# Substitutions in an antibody Fv against an ABM domain-containing protein

The target is an ABM domain-containing protein from the SAR202 cluster, and the sequence used here may be one domain of it. The site is mostly helical, with a loop and a strand at its edge.

Target sequence: MAHVLVKFSVESYAKWRPMFNANESFRAQAGCQSAQVFRDGNNPFEILVLFEWDELENARKFSTSPELKAAMEESGVKGEAQFNFLHEV

Starting Fv: VH: EVKLEESGGGLVQPGGSMKLSCAASGFTFSSPFSNWVRQSPEKGLEWVAEIVVLRFGTAIYYAESVKERFTILRDDSKSSVYLQMNSLRAEDTGIYYCSRISFDKSRGVLRGMDVWGAGTTVTVSS VL: DIQMTQSPTSLSASVGETVTITCRTSENVEDLLTWYQQKQGKSPQVLVYNADNLADGVPSRFSGSGSGTQYSLKINSLQPEDFGTYYCQHGLSGPRTFGGGTKLEIK

Computed backbone of the complex, before any changes:
Amino acid sequence: MAHVLVKFSVESYAKWRPMFNANESFRAQAGCQSAQVFRDGNNPFEILVLFEWDELENARKFSTSPELKAAMEESGVKGEAQFNFLHEV
Amino acid sequence: EVKLEESGGGLVQPGGSMKLSCAASGFTFSSPFSNWVRQSPEKGLEWVAEIVVLRFGTAIYYAESVKERFTILRDDSKSSVYLQMNSLRAEDTGIYYCSRISFDKSRGVLRGMDVWGAGTTVTVSS
Amino acid sequence: DIQMTQSPTSLSASVGETVTITCRTSENVEDLLTWYQQKQGKSPQVLVYNADNLADGVPSRFSGSGSGTQYSLKINSLQPEDFGTYYCQHGLSGPRTFGGGTKLEIK
Repeated sequence: MAHVLVKFSVESYAKWRPMFNANESFRAQAGCQSAQVFRDGNNPFEILVLFEWDELENARKFSTSPELKAAMEESGVKGEAQFNFLHEV
Repeated sequence: EVKLEESGGGLVQPGGSMKLSCAASGFTFSSPFSNWVRQSPEKGLEWVAEIVVLRFGTAIYYAESVKERFTILRDDSKSSVYLQMNSLRAEDTGIYYCSRISFDKSRGVLRGMDVWGAGTTVTVSS
Repeated sequence: DIQMTQSPTSLSASVGETVTITCRTSENVEDLLTWYQQKQGKSPQVLVYNADNLADGVPSRFSGSGSGTQYSLKINSLQPEDFGTYYCQHGLSGPRTFGGGTKLEIK
């Protein structure tokens, strides 16, 4: 299991969250195994997601895909997401 | 202006099946969130099912009381949402509404279920 | 599922009074809380969304407040057309459960 921590801003959590949930199958087809969602305690428009992926290479490919960029724009993600590809220690 | 119209209700015996339809009219069938909500005197408003259709993903949710008996479907070519109801029970009796959630562009938020049909009545009785 | 506890279940009040309806949630719903009004024989209508945003065309005597697990709908200077049933609903994606409702009757 590989882990990816992603941070981004959204225009509306109420818009973003249902769309994020609806895209679960889209992520799963690419190799995503699970997602844990956090909302920043001081800024409610900042979201962090801790993902489990089958392999970091699949996560890297997905992170740069035009399909992901389009899905993030559709759900109201603002600006660029910050990706952290992680090894468990 | 989006309008929703439910159809397909009526009388059905326990254990029977029924398919409800929700037709959208207006210029955009663009909301990704389609819902069925039912109402009875005993329970008031009860959320039943949601289908969320996005460019790259579809999610479907059911109330626990209807899971595995009901199926929500969306057919964009017909501007319609359906609810297939199987193994119907007396407690499924009620008025069934379809609804949509629109986007408040000025505030950047969703408006809750702000578009509703007039409802169609389902009666499950022997 | 997130449990939605609405109180009171019913309420009688006179024209001109101020009333408050509360909605308690079993989990933090992140201000994703909608209030509906339903008049006899009609479909529900949104009054307040996202906890405190007044829907278009809703009189300013209605207001929503709260955060976390506790939310309120306040109606100032109650009018005859305000009688009906009021529901809360959380907006975290499915299930989108409703409160049990509050029937508001005019004395």

Every structure and binding effect described here is a computational prediction rather than a measurement. Binder residues carry H: for the heavy chain or L: for the light chain, and target residues have no prefix. Numbering runs sequentially along each chain and follows no antibody scheme.

At the start, CDR-H1 rests on Pro18 and Met19, while CDR-H2 reaches from Ala22 to Glu74. CDR-H3 lies by Ser12, Ala14 and Lys15, and the light chain meets Tyr13, Ala14, Pro18 and Arg39. Each step is made on, and compared with, the best design so far, called the baseline.

## Step 1: H:Val52 to Thr, H:Ala59 to Leu, H:Phe103 to Pro

With these three substitutions, computed binding goes down sharply. In the baseline, H:Val52 and H:Ala59 of CDR-H2 both sit against Ala22, and H:Phe103 of CDR-H3 lies on Lys15. The variant has no reliable pose, so its contacts cannot be read. Added polarity or bulk beside Ala22 could be responsible, as could proline's constraint on the loop.

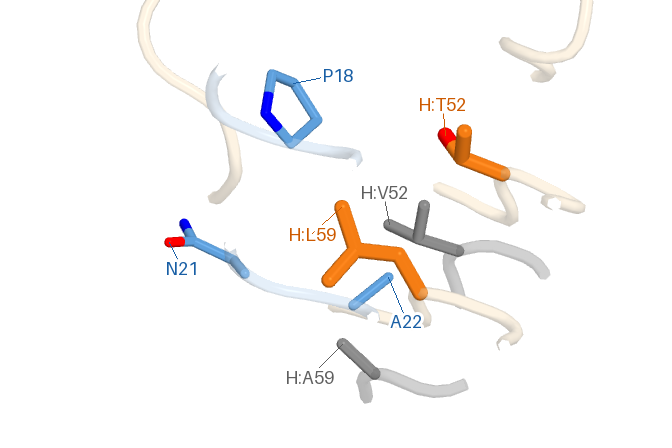
H:Ala59 to Leu and H:Val52 to Thr near Pro18, Asn21 and Ala22, with old side chains in gray, new ones in orange and target residues in blue. Dashes in these pictures mark polar contacts in a single prediction; some don't hold up in repeat predictions, and the text doesn't count them.

## Step 2: H:Phe33 to Trp, H:Arg55 to Glu, H:Leu110 to Ile

This variant is expected to be a weaker binder. Before the change, H:Phe33 covers Pro18 and Met19, H:Arg55 lies against Glu74 with a backbone hydrogen bond, and H:Leu110 touches Ala14 and Lys15. The new complex cannot be placed with confidence. Glutamate beside Glu74 might be repelled, but the three effects cannot be separated.

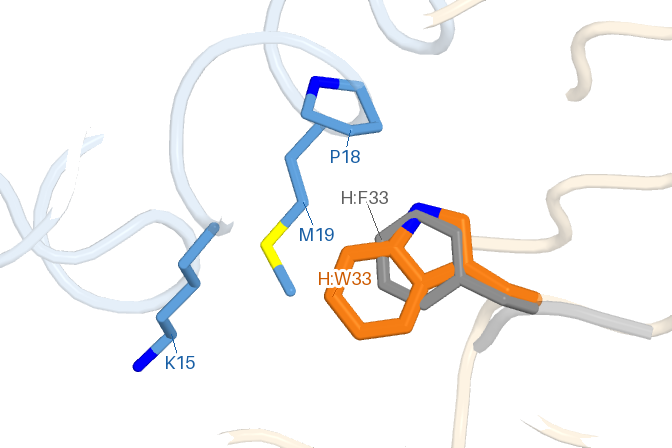
H:Phe33 to Trp near Lys15, Pro18 and Met19, with the variant laid onto the earlier design's pose.

## Step 3: H:Phe103 to Asp

This single substitution comes out far ahead in the prediction. Where phenylalanine only leaned on Lys15, aspartate forms a salt bridge with it. H:Leu110 loses its contact with Ala14, yet pairing the lysine's charge apparently matters more than the packing given up. H:Asp103 enters the baseline.

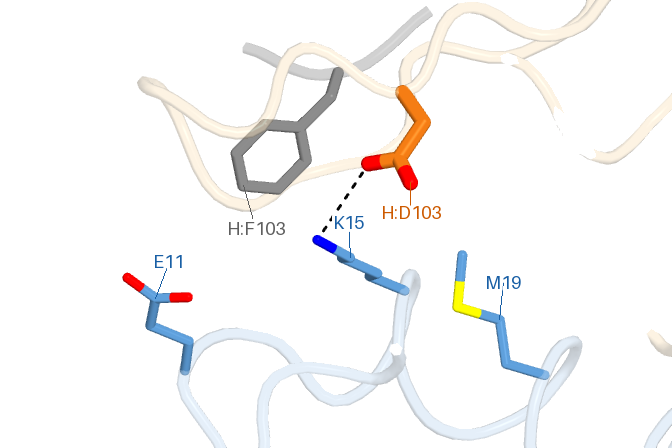
H:Phe103 to Asp beside Glu11, Lys15 and Met19.

## Step 4: H:Val52 to Gln, L:Asn50 to Gly

The pair scores far below the baseline in the prediction. H:Val52 normally packs against Ala22, while L:Asn50 of CDR-L2 only grazes Ala14. No dependable pose emerges. A long polar side chain may suit Ala22's methyl group poorly, though the glycine could also loosen its own loop.

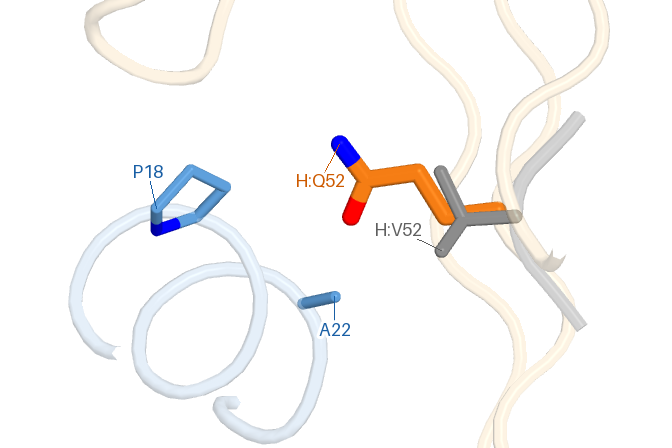
H:Val52 to Gln near Pro18 and Ala22.

## Step 5: H:Gly57 to Asn, H:Leu110 to Asn

Computed binding goes up with the two asparagines. H:Gly57 in CDR-H2 had no lasting contact, whereas H:Asn57 hydrogen-bonds to Ser25 and the backbone of Ala22 and rests against Phe26. H:Asn110 trades leucine's contact with Lys15 for packing on Ala14 and a hydrogen bond to its backbone. Elsewhere, H:Pro32 picks up Met19 and H:Arg55 picks up Ala70.

A short amide can both donate and accept hydrogen bonds, which plausibly suits these exposed polar groups. Either substitution may drive the gain, and both are carried forward.

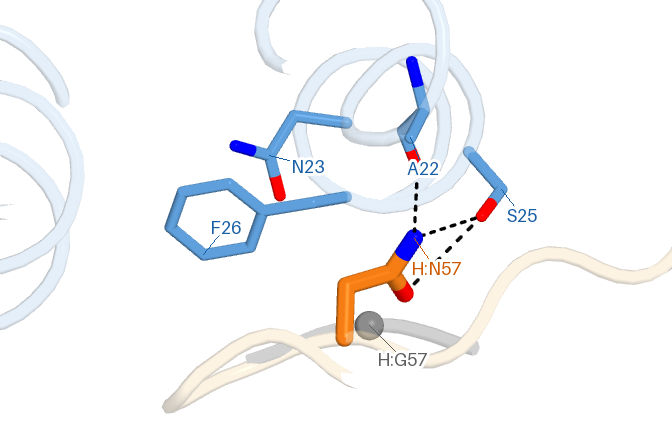
H:Gly57 to Asn beside Ala22, Asn23, Ser25 and Phe26.

## Step 6: H:Leu54 to Phe, H:Arg107 to Lys, L:Gly91 to Ser

Predicted binding stays about level. H:Phe54 keeps leucine's contacts with Met19, Ala22 and Glu74 and adds Asn23, suggesting room for a larger hydrophobic group. H:Asn57 switches a hydrogen bond from Ser25 to Asn23. H:Lys107 makes no steady contact, and L:Ser91 only brushes Pro18, just like the residues they replace. The baseline is unchanged.

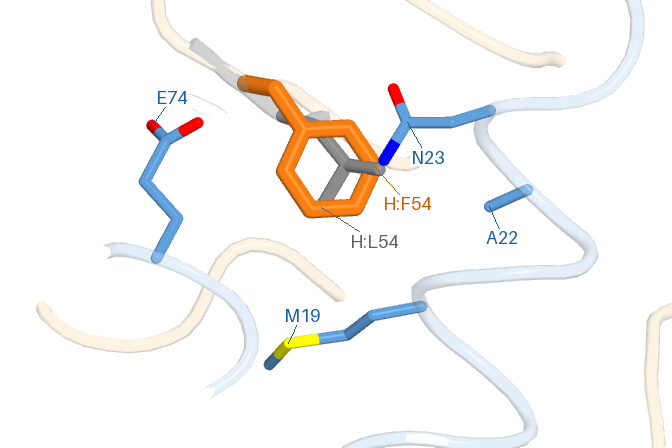
H:Leu54 to Phe among Met19, Ala22, Asn23 and Glu74.

## Step 7: L:Leu92 to Met

The variant scores roughly even with the baseline in the prediction. In CDR-L3, leucine's backbone hydrogen bond to Asn21 gives way to methionine packing against Arg17. Meanwhile, L:Glu30 loses a hydrogen bond to Tyr13 and a salt bridge with Arg17. Gains and losses may cancel, and methionine is not kept.

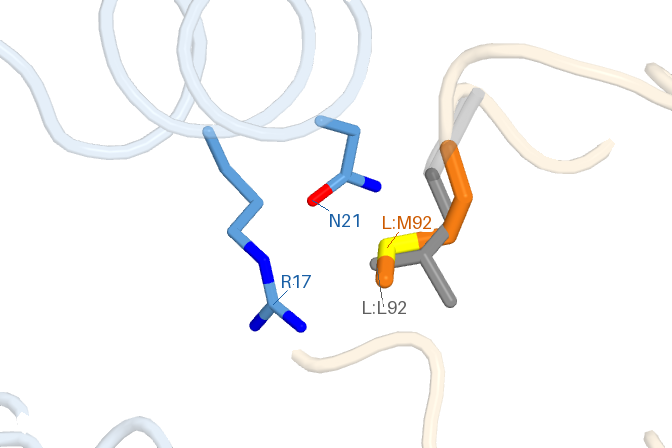
L:Leu92 to Met near Arg17 and Asn21.

## Step 8: H:Phe33 to Val, H:Val53 to Tyr

A much weaker binder is expected from this pair. H:Val33 no longer holds Pro18 and Met19, and H:Tyr53 finds no steady partner where valine skimmed Glu74. H:Pro32 also lets go of Met19, and H:Arg55 moves from Ala70 to Glu74. Uncovering the nonpolar Pro18 and Met19 patch is a likely cost, although the tyrosine may contribute.

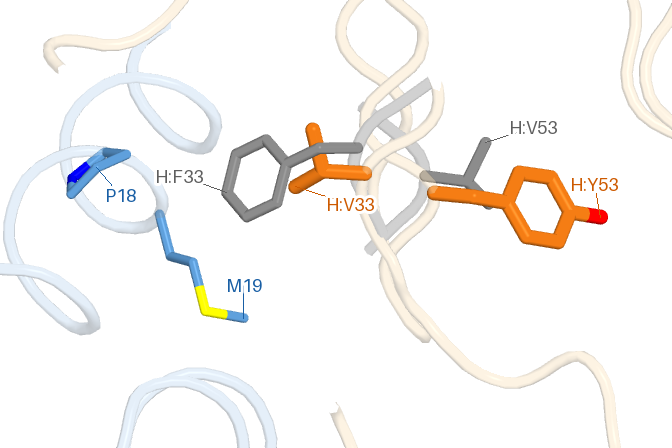
H:Phe33 to Val and H:Val53 to Tyr, shown with Pro18 and Met19.

## Step 9: H:Leu54 to Ser, L:Ser93 to Pro

These substitutions come out far behind in the prediction. H:Leu54 spans Met19, Ala22 and Glu74, but serine makes only glancing contact with Met19, Asn23 and Glu74. L:Pro93 packs against Pro18 and Asn21, without the hydrogen bond that L:Ser93 made to Asn21. The loss could come from the missing hydrophobic bulk, the missing bond or both.

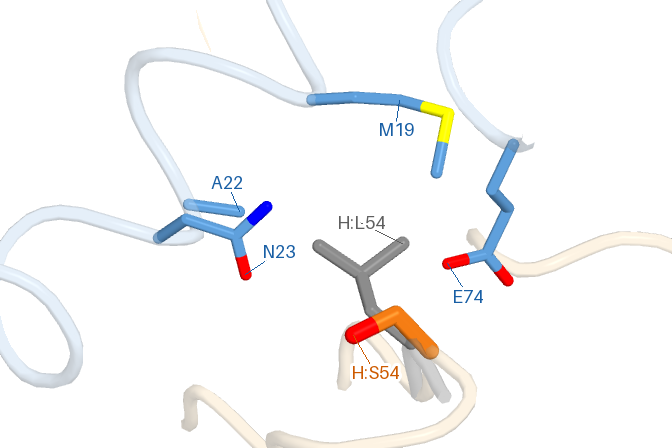
H:Leu54 to Ser among Met19, Ala22, Asn23 and Glu74.

## Step 10: H:Phe56 to Ile, H:Val109 to Gln, L:Leu92 to Trp

The resulting Fv is expected to be a stronger binder. H:Phe56 touched Glu67 and Ala70, whereas isoleucine settles among Asn23, Phe26, Glu67 and Ala71. Its compact, branched shape may fit better between these helical segments. H:Arg55 leaves Ala70, packs against Glu74 and gains a salt bridge with Glu73.

H:Gln109 rests on Ser12, which valine scarcely reached. L:Trp92 gives up the backbone bond to Asn21 and lies against Arg17. Methionine reached Arg17 without a net gain, so that contact alone may not explain much. All three substitutions join the baseline and share the credit.

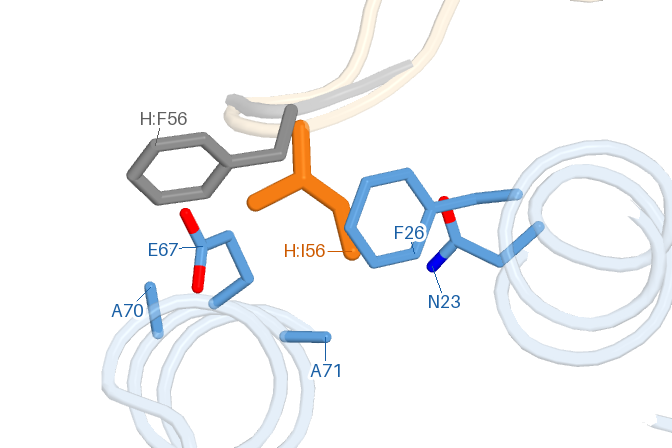
H:Phe56 to Ile among Asn23, Phe26, Glu67, Ala70 and Ala71.

## Step 11: H:Leu54 to Met, H:Asn57 to Met, H:Arg107 to Gly

Computed binding goes down steeply. H:Met54 retains leucine's partners and adds Asn23, and H:Gly107 gives up only faint contacts with Glu11 and Ser12. H:Met57 packs against Asn23 and Phe26 but lacks the hydrogen bonds to Ala22 and Ser25, while H:Ile56 loses Asn23. The missing bonds are the most visible suspect, though not an isolated one.

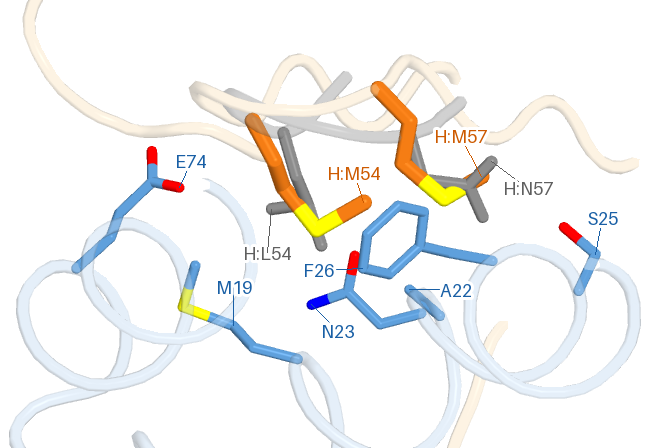
H:Leu54 to Met and H:Asn57 to Met near Met19, Ala22, Asn23, Ser25, Phe26 and Glu74.

## Step 12: H:Phe33 to Val, H:Arg55 to Leu, L:Trp92 to Phe

In the prediction, this combination scores far below the baseline. It shrinks the side chains that cover Pro18, Met19 and Arg17, and removes the charge that pairs with Glu73. The pose is too uncertain to show which change matters most.

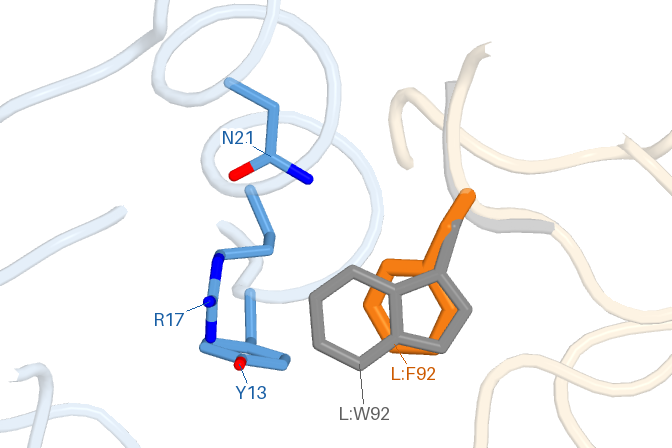
L:Trp92 to Phe near Tyr13, Arg17 and Asn21, with the variant laid onto the earlier design's pose.

## Step 13: H:Phe33 to Leu, H:Arg55 to Ile, L:Leu32 to Glu

Here the expected result is a far weaker binder. The ring over Pro18 and Met19 is gone, as is the partner for Glu73. In CDR-L1, a charge replaces the leucine that packs against Tyr13 and Ala14, which could be costly on an uncharged surface. Without a trustworthy pose, these explanations remain tentative.

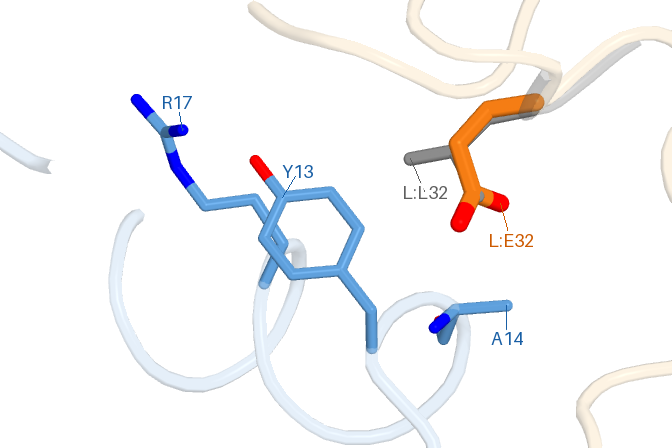
L:Leu32 to Glu near Tyr13, Ala14 and Arg17, with the variant laid onto the earlier design's pose.

## Step 14: H:Ile56 to Phe, L:Gly91 to Gln

Predicted binding falls a long way. Phenylalanine returns to Glu67 and Ala70, abandoning isoleucine's contacts with Asn23, Phe26 and Ala71. H:Leu54 loses Met19 and Ala22, and L:Leu32 loses Tyr13, although H:Asn110 regains its bond to the Ala14 backbone.

This fits the idea that isoleucine seats CDR-H2 better. However, L:Gln91, which like glycine hardly touches Pro18, could be disturbing the interface indirectly.

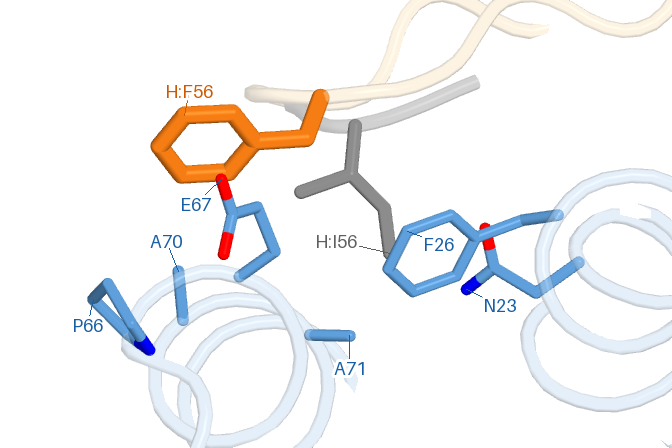
H:Ile56 to Phe among Asn23, Phe26, Pro66, Glu67, Ala70 and Ala71.

## Step 15: H:Asn57 to Ile

On its own, this substitution comes out far behind in the prediction. Isoleucine touches Asn23 but loses both hydrogen bonds, to Ala22 and Ser25, and the packing against Phe26. Its neighbour H:Ile56 loses Asn23. Together with the methionine in step 11, this suggests that nonpolar bulk cannot replace the amide here.

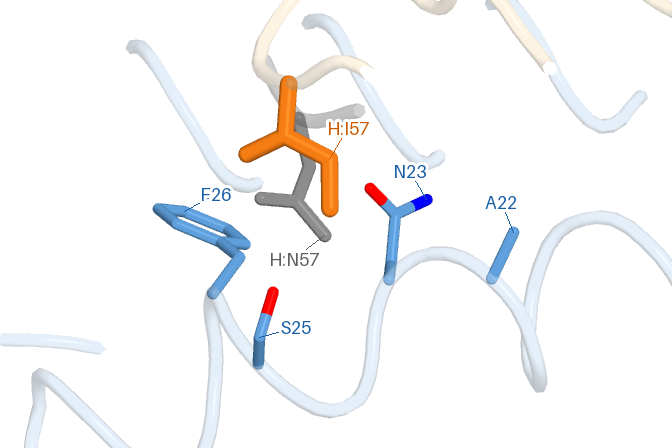
H:Asn57 to Ile beside Ala22, Asn23, Ser25 and Phe26.

## Step 16: H:Leu54 to Gly, H:Asn57 to Asp, H:Asn110 to Asp

Computed binding goes down by a wide margin. H:Gly54 merely brushes Ala22 and Asn23. H:Asp57 keeps a bond to Ser25 but loses Phe26 and the Ala22 backbone, perhaps because aspartate cannot donate a hydrogen bond to a carbonyl. Position H:110 has only light contacts with either side chain.

The whole pose shifts. H:Phe33 gains Lys15, H:Val52 gains Pro18, and H:Arg55 exchanges its hold on Glu73 and Glu74 for a backbone hydrogen bond with Asn23. No single substitution can be blamed.

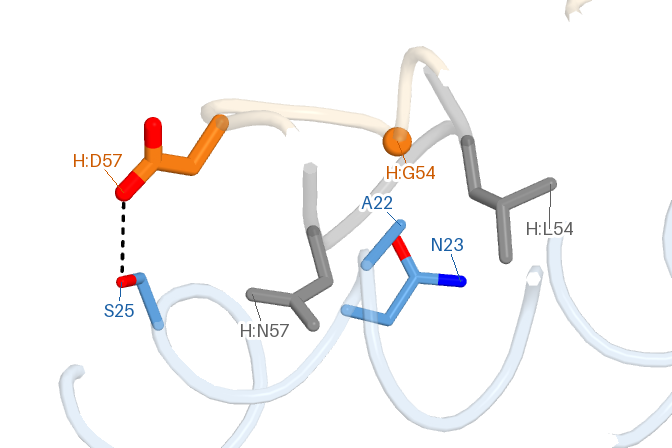
H:Asn57 to Asp and H:Leu54 to Gly near Ala22, Asn23 and Ser25, with the old binder laid onto the new pose.

## The resulting design

The best design overall is the baseline from step 10. It carries H:Ile56, H:Asn57, H:Asp103, H:Gln109, H:Asn110 and L:Trp92. It is predicted to bind far better than the starting Fv, and its interface is modelled with confidence.

Final Fv: VH: EVKLEESGGGLVQPGGSMKLSCAASGFTFSSPFSNWVRQSPEKGLEWVAEIVVLRINTAIYYAESVKERFTILRDDSKSSVYLQMNSLRAEDTGIYYCSRISDDKSRGQNRGMDVWGAGTTVTVSS VL: DIQMTQSPTSLSASVGETVTITCRTSENVEDLLTWYQQKQGKSPQVLVYNADNLADGVPSRFSGSGSGTQYSLKINSLQPEDFGTYYCQHGWSGPRTFGGGTKLEIK

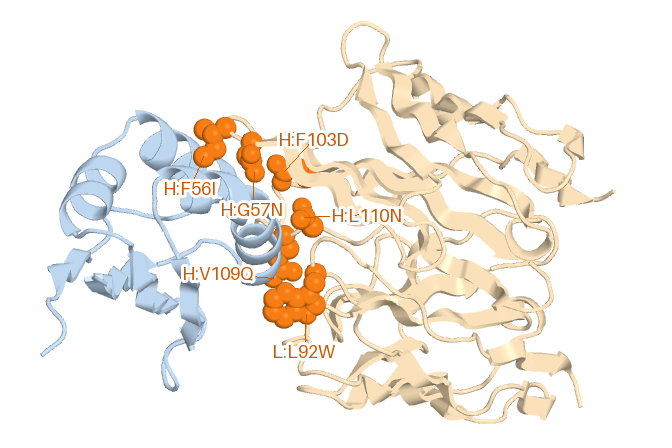
The whole final complex, with the target in pale blue, the binder in pale orange and the side chains that differ from the start as orange spheres.

## What the predictions favor against this target

The clearest preferences come from single substitutions. The predictions favor aspartate at H:103, opposite Lys15, and asparagine at H:57, where a short amide bonds to Ser25 and the Ala22 backbone.

The other preferences are inferred from combined changes. The nonpolar surface of Pro18, Met19 and Ala22 appears to want phenylalanine at H:33, valine at H:52 and a sizeable hydrophobic residue at H:54, either leucine or phenylalanine. Isoleucine at H:56 fits between Phe26 and Ala71, and arginine at H:55 complements Glu73 and Glu74.

Around that core, L:Leu32 covers Tyr13 and Ala14, L:Glu30 and L:Ser93 supply hydrogen bonds, L:Trp92 meets Arg17, and H:Gln109 meets Ser12. H:Asn110 is retained, but its contacts are light in the final model and its own contribution is uncertain.

The predictions argue against nonpolar replacements at H:57. More tentatively, they disfavor shrinking H:33 or H:54, making H:52 polar, and removing the positive charge at H:55.